# Minibinder mutations at an acetyltransferase interface

The target is an acetyltransferase from the Terrabacteria group.

Target sequence: MAINGSVEKATGSTNSAPLQVSSSLPNIRLPDTLVTTYLQMTDWSQFRPAYLNYLGGMKLMCMGTPDVAFYRFLYSSVGEEWRWRERLSHSDEEIKALLLAPGTSIHVLYVNGVPAGYIELAERREGPTGRFFSTEIVYFGLRSTYMGRGLGKHLLSHGIAYAWNRGTQRLWVHTCNLDGPHALNNYIKRGFKIYRVDKEPMPERYL

Starting binder: QEYEISTLDNEEKRFLMVKFSSEGLSEEEIKKVVKEIKEEAKKEAKENNEELIPFAAIEINGDSVLAYAMFKKLKN

Structure prediction before any mutation:
């Protein structure tokens, strides 16, 4: 989910628009309310993996070197259609710090040598003593040209398996009604359960 | 072939992860090893009265393959 950060004010003026807005007009079709759904998996046995059997041409690589430019490419190429905004307001130094944070991992799915999408995990210490080990799926998605092939459920299943193998006690994620129409159902099909739904007027950062 | 093995297990399910090095292996050799792991997983499921639900493998980090197997324990 990409909506929990502060958005810097944008300043600027544009030339007069020719016919104003003639492209896809997502602003006209935005809902009045942002609905954010929170999901969790609290027992590994809830996990229902959905891997592809195809091995050739698909590779997963964890980003070992913090590369801000490559991270921004992943974020924008996956999140643009879904209006991901939070990381756009971060400086290069802030992005690098996020990539270097202990417990952060970026898993990139390559299809025939091309990055098709990614899943970002953040391991966290929670609870009064900091001993409760949880993992957040911070961002997850595919570039639009790679959708519709089962790659999403494959990548998501990998991220979930990775988290449980690392010893997490809880895995959680949130998604909103601006994300792809299948995002919520994909999490539920893998065994996540809804535990909270928040509603707010559509924030200005999306308009 | 040398394997790193990780297992999660409870009364209803068993989740097996097997990692091996792909360095020096052709794509055909990798497929052969994956097939052997899958056949061993099927043999284990039969011997243990389990159903093997998903099996998959993916190359990771350019030097390894990770195979996944989920087993559902059947009632006798």

All structures and binding outcomes here are computed predictions, not measurements.

## The Trp44 patch and binder strand 3

Step 1. Computed against the starting design, K13R/R14D is strongly negative for binding. In binder strand 2, Lys13 originally rests on target Trp44 and hydrogen-bonds to the backbone of target Ser45, while Arg14 only grazes Trp44. The variant cannot be placed reliably, so contacts do not reveal which mutation is responsible.

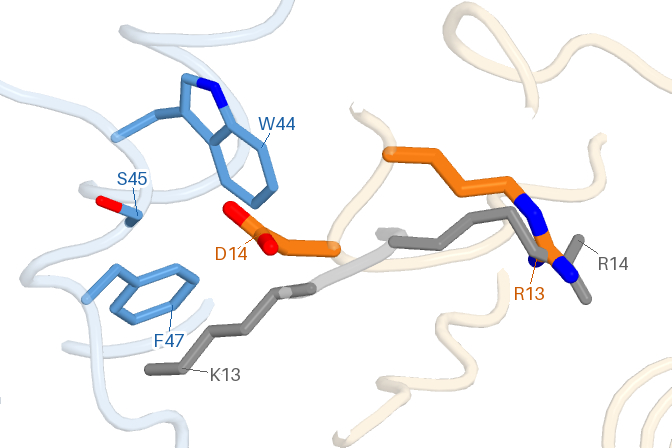
K13R/R14D overlaid on the earlier pose beside target Trp44, Ser45 and Phe47, with old side chains gray, new ones orange and target residues blue. Each close-up shows one of several predicted models, with close polar atoms joined by dashes; the description keeps to bonds found in a majority of the models.

Step 2. Put simply, A57Y/I60S is predicted to hold the target about as tightly as the start. Binder Tyr57 lies against target Tyr54, which alanine hardly reaches, and Ser60, like isoleucine, only brushes target Leu60. The starting design stays.

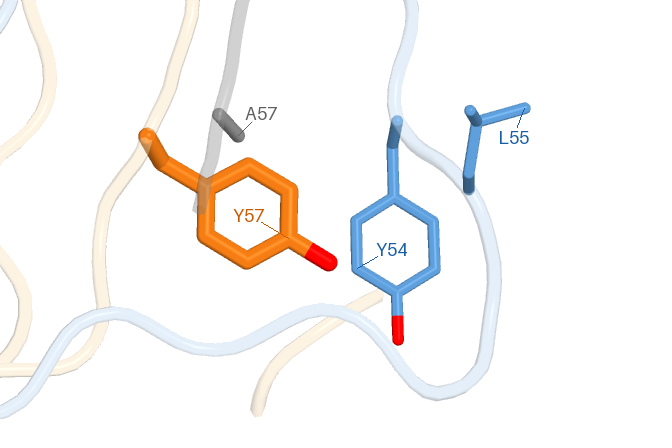
A57Y beside target Tyr54 and Leu55.

Step 3. For predicted binding to the target, F15I/G62P is unfavorable relative to the start. Binder Phe15 spans target Trp44, Phe47 and Ala161, whereas Ile15 reaches only Trp44. Binder Pro62 loses glycine's light touch on target Met61. Losing the broad aromatic ring plausibly matters, though proline may also strain its loop.

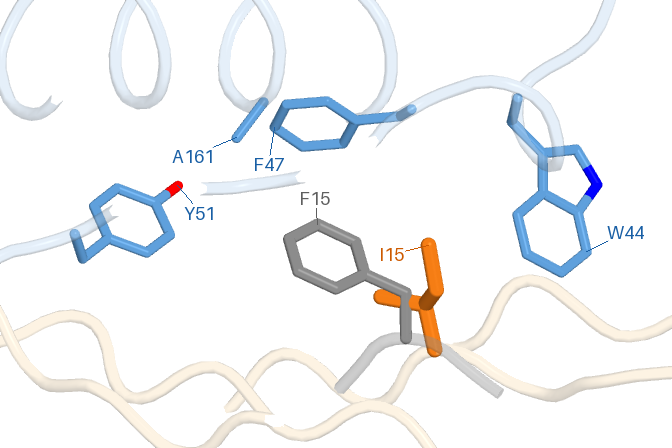
F15I beside target Trp44, Phe47, Tyr51 and Ala161.

Step 4. L8I/F55E versus the start: the predicted advantage goes to the start. Binder Ile8 keeps target Trp44 and adds Trp164, while Glu55 remains peripheral. Elsewhere, binder Ser6 loses its hydrogen bond to target Asn165, and binder Pro54 leaves target Pro49, suggesting that the sheet sits differently.

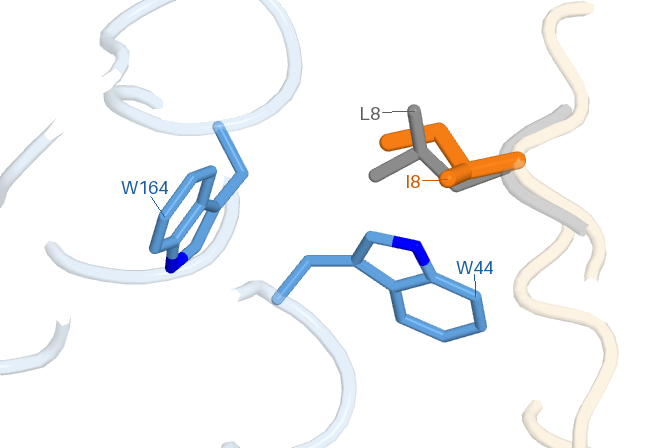
L8I beside target Trp44 and Trp164.

Step 5. Predicted binding after A56G/I60V is far better than that of the start. Binder Ala56 rests on target Tyr51, whereas Gly56 only skims Tyr51 and Leu52. Binder Val60 settles against target Leu60, which isoleucine hardly meets. Binder Asn10 also gains a hydrogen bond to target Ser45, and binder Val34 reaches target Tyr54. Smaller side chains may let strand 3 fit more closely, though neither mutation is tested alone. Both carry forward.

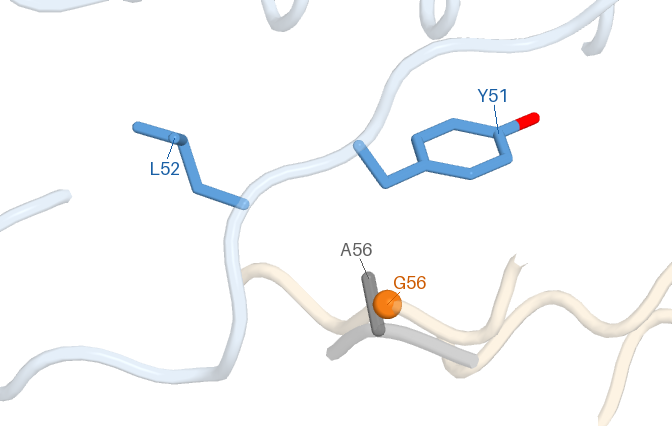
A56G beside target Tyr51 and Leu52.

## The Tyr51–Tyr54 loop and its flanking contacts

Step 6. Computed against the best design so far, L8F/G56K is strongly negative for binding. Beforehand, binder Leu8 sits on target Trp44 and binder Gly56 lies near target Tyr51 and Leu52. The variant has no dependable pose. Lysine may crowd the target loop, but the bulkier Phe8 could also contribute.

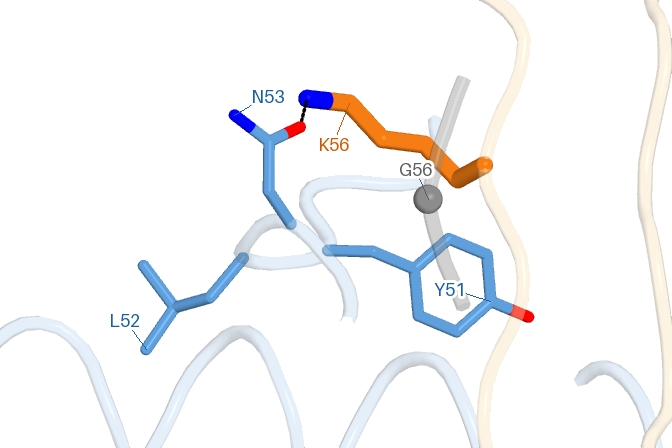
G56K beside target Tyr51, Leu52 and Asn53.

Step 7. In short, E27D/F55Y is expected to bind much like the best design so far. In the binder's helix, Asp27 trades glutamate's contact with target Gly56 for a hydrogen bond to target Tyr54. Binder Tyr55, like phenylalanine, only grazes the target loop. Neither mutation is kept.

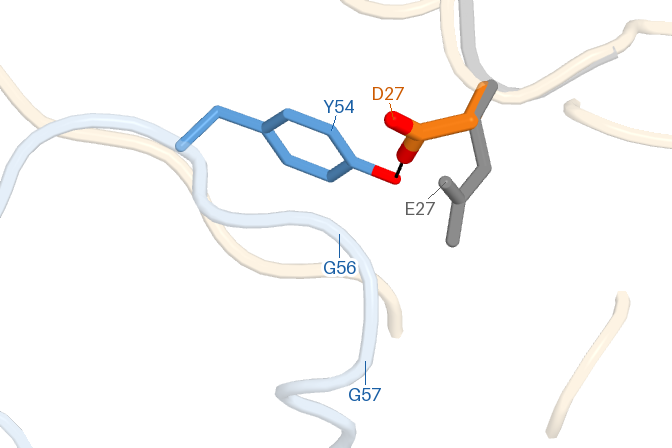
E27D beside target Tyr54, Gly56 and Gly57.

Step 8. For modelled binding, F15I/N61I is highly unfavorable next to the best design so far. It removes the binder's Phe15 ring from the target's Trp44 patch and replaces binder Asn61, which pairs backbones with target Leu60 and hydrogen-bonds to the backbone of target Cys62. Isoleucine's side chain cannot hydrogen-bond, but without a reliable pose this explanation stays tentative.

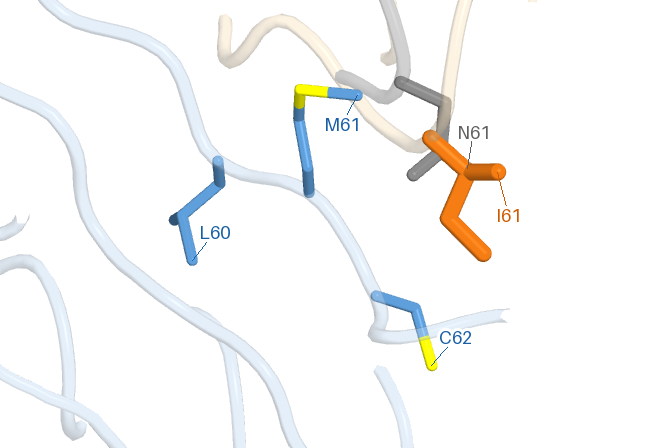
N61I beside target Leu60, Met61 and Cys62.

Step 9. A57F/G62L versus the best design so far: a predicted tie. Binder Phe57 extends alanine's contact with target Tyr54 to Asn53 and Leu55, and binder Leu62 covers target Lys59 and Met61. Binder Glu59 gains a salt bridge to target Lys59. However, binder Ile30, Lys31 and Val34 all lose target Tyr54, perhaps cancelling the gains. The pair is dropped.

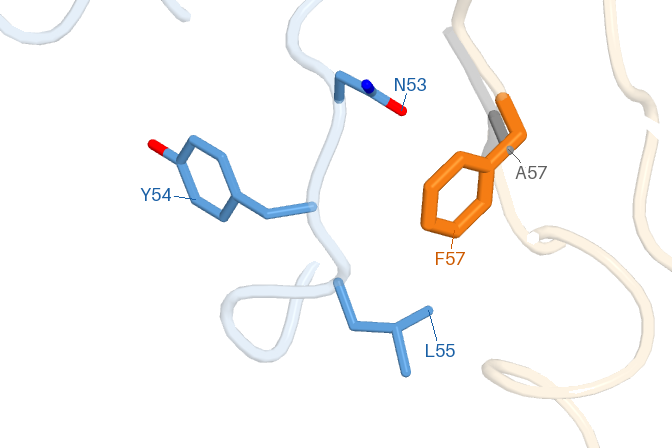
A57F beside target Asn53, Tyr54 and Leu55.

Step 10. Predicted binding after L8I/F55L is far worse than that of the best design so far. Binder Ile8 again adds target Trp164, and Leu55, like phenylalanine, scarcely meets target Tyr51. The binder loses its Asn10 bond to target Ser45 and its Pro54 contact with target Pro49. Since F55Y is tolerated in step 7, suspicion falls on Ile8, which branches nearer the backbone than leucine.

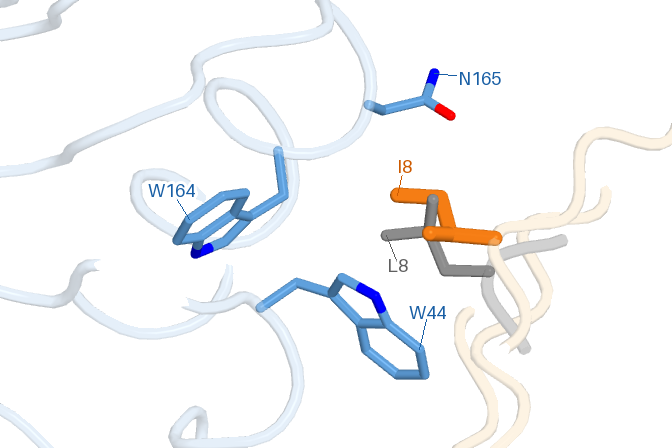
L8I beside target Trp44, Trp164 and Asn165.

Step 11. Computed against the best design so far, A57L/N61W is sharply negative for binding. Binder Trp61 keeps the backbone pairing with target Leu60 and spreads over Lys59, Met61 and Tyr110, but loses asparagine's bond to Cys62. Target Tyr54 loses its packing against binder positions 57, 30 and 34. Added nonpolar surface apparently fails to repay these losses.

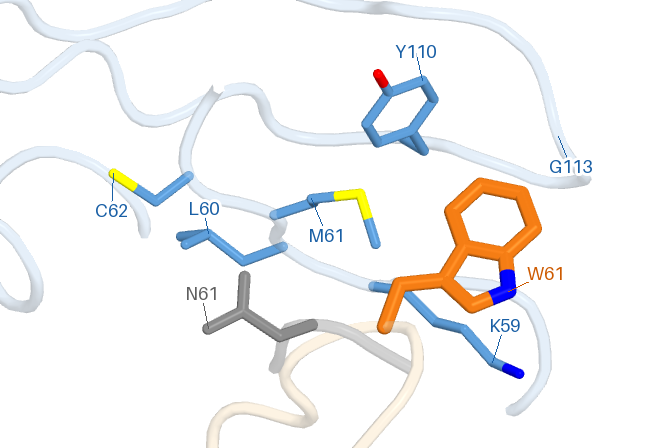
N61W beside target Lys59, Leu60, Met61, Cys62 and Tyr110.

Step 12. Put simply, L8Y/A57I is predicted to bind much less tightly than the best design so far. Binder Tyr8 stays on target Trp44 and adds a hydrogen bond to the backbone of Trp164, while binder Ile57 retains target Tyr54. Yet binder Asn10, Val34 and Pro54 lose their links to target Ser45, Tyr54 and Pro49, respectively. This fits a preference for Leu8, though Ile57 may share the blame.

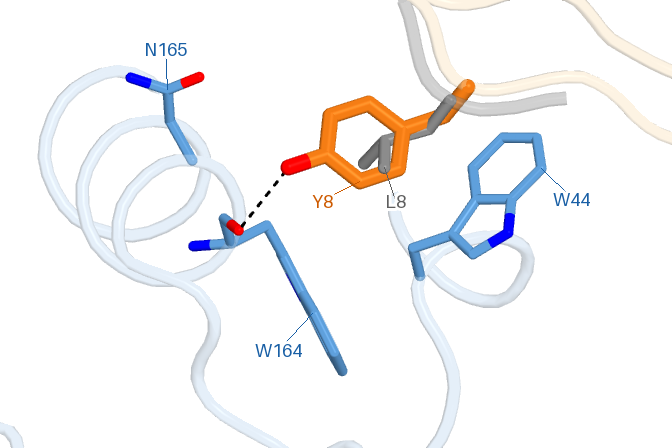
L8Y beside target Trp44, Trp164 and Asn165.

Step 13. On predicted binding, F55M/A57Y has essentially no effect, and the best design so far stands. Binder Met55 stays marginal, while Tyr57 touches target Tyr54 and adds Leu55. Binder Ile30 and Val34 lose Tyr54, so a ring at position 57 again seems to compete with the binder's own helix.

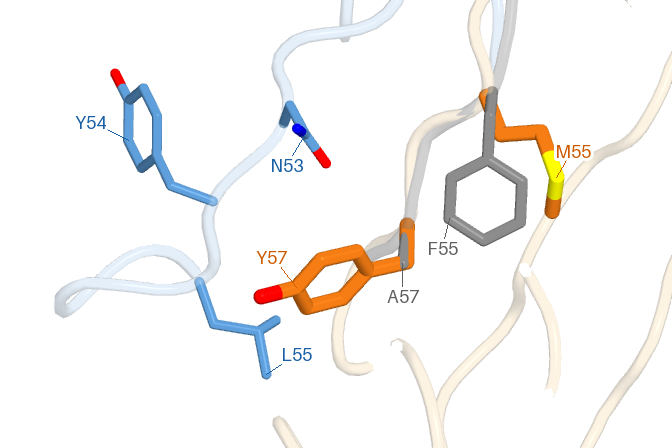
F55M/A57Y beside target Asn53, Tyr54 and Leu55.

## The Asn165 helix and the Trp44 patch

Step 14. R14I/M17S versus the best design so far: level in predicted binding, and not kept. Binder position 14 still only brushes target Trp44. Binder Ser17 replaces methionine's packing on target Asn165 with a hydrogen bond, while binder Ser6 loses its own bond there, possibly an even exchange.

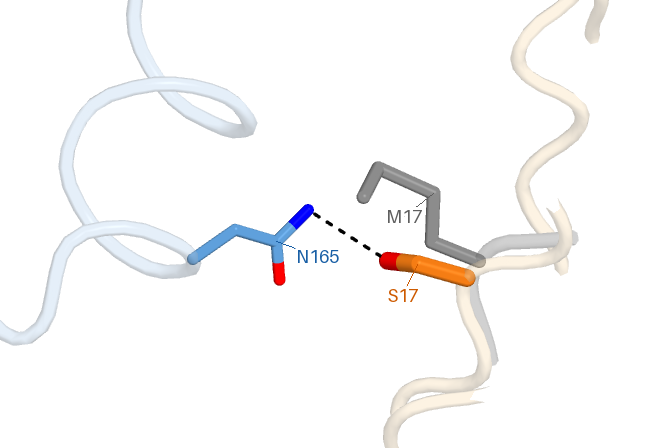
M17S beside target Asn165.

Step 15. Modelled binding after M17E/V60I is worse than that of the best design so far. Binder Glu17 also takes over Ser6's hydrogen bond to target Asn165. Restoring binder Ile60 loosens the contact with target Leu60, and binder Asn10 loses target Ser45. Because a similar bond exchange is tolerated with serine, the cost may come from losing valine or from glutamate's charge.

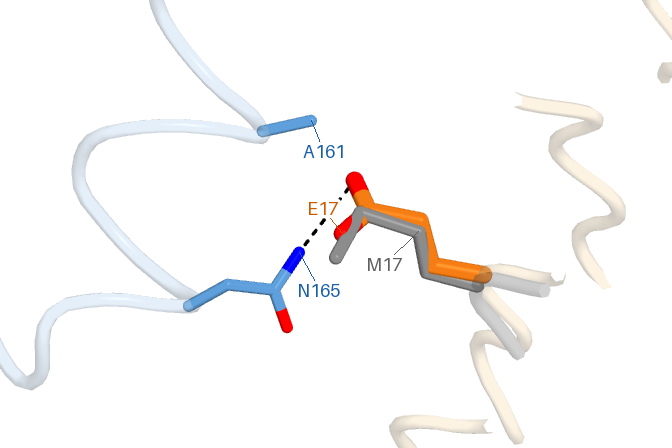
M17E beside target Ala161 and Asn165.

Step 16. Computed against the best design so far, F15P/K31I is strongly negative for binding. Beforehand, binder Phe15 covers target Trp44, Phe47 and Ala161, and binder Lys31 leans on target Tyr54. No trustworthy pose emerges for the variant. Proline removes both the aromatic ring and a backbone hydrogen-bond donor, so it probably disrupts strand 2. The effect of K31I is unresolved.

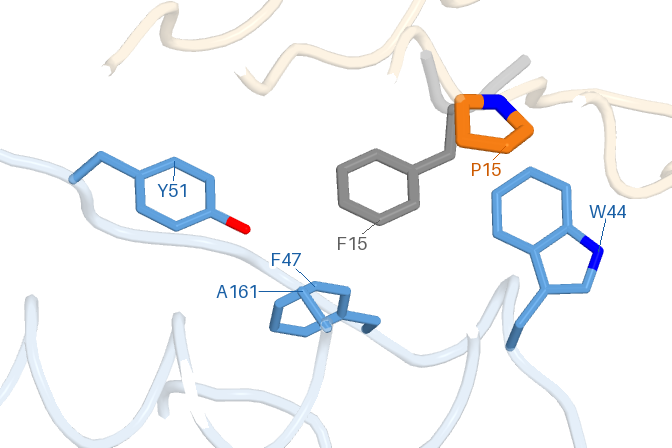
F15P beside target Trp44, Phe47, Tyr51 and Ala161.

Step 17. In short, N10S/M17I is predicted to bind much more tightly than the best design so far. Binder Ser10 keeps target Trp44 but gives up the bond to Ser45, and binder Ile17 rests on target Asn165 as methionine does. The gains lie elsewhere: binder Lys13 bonds to the backbone of target Phe47, binder Phe15 reaches target Tyr51, and binder Ala57 pairs backbones with target Leu52. Together the mutations may seat the sheet better, and both are kept.

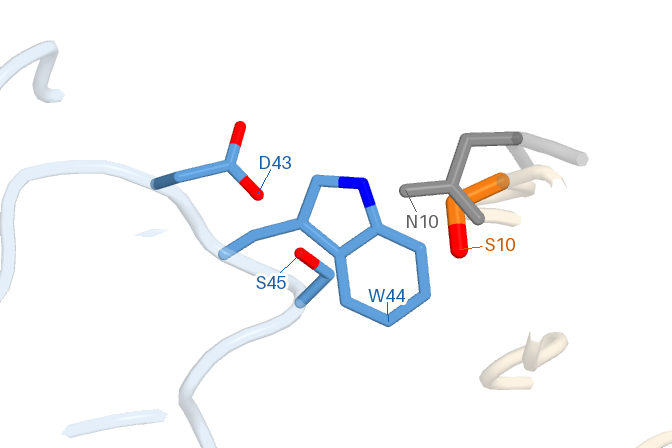
N10S beside target Asp43, Trp44 and Ser45.

## The whole interface

The best design overall carries N10S/M17I/A56G/I60V and is predicted to bind far better than the start, with a confidently modelled interface.

Final binder: QEYEISTLDSEEKRFLIVKFSSEGLSEEEIKKVVKEIKEEAKKEAKENNEELIPFGAIEVNGDSVLAYAMFKKLKN

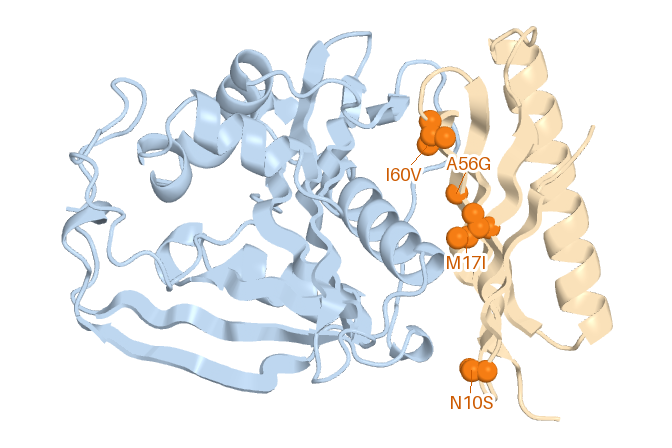
The final complex, with the target pale blue, the binder pale orange and side chains that differ from the start as orange spheres.

Around target Trp44, the predictions favor a binder with leucine at position 8, an aromatic Phe15, and a Lys13 that bonds to the target backbone. Small Ser10 and branched, nonpolar Ile17 are favored as a pair. Along target Tyr51 to Cys62, they favor compact Gly56 and Val60 together, backbone pairing through binder positions 57, 59 and 61, and a polar Asn61.

The binder's helix covers target Tyr54. Binder Ile58 meets target Leu60 and His154, binder Tyr68 bonds to target His158, and binder Met70 lies on target Trp44 and Pro49, though these three positions are never varied.

The predictions argue against replacing binder Leu8, Phe15 or Asn61, putting lysine at 56, or making K13R/R14D, with the caveat that every comparison involves paired mutations. Rings at binder position 57 add local contacts without a predicted benefit. This target appears to reward a closely seated sheet more than added bulk.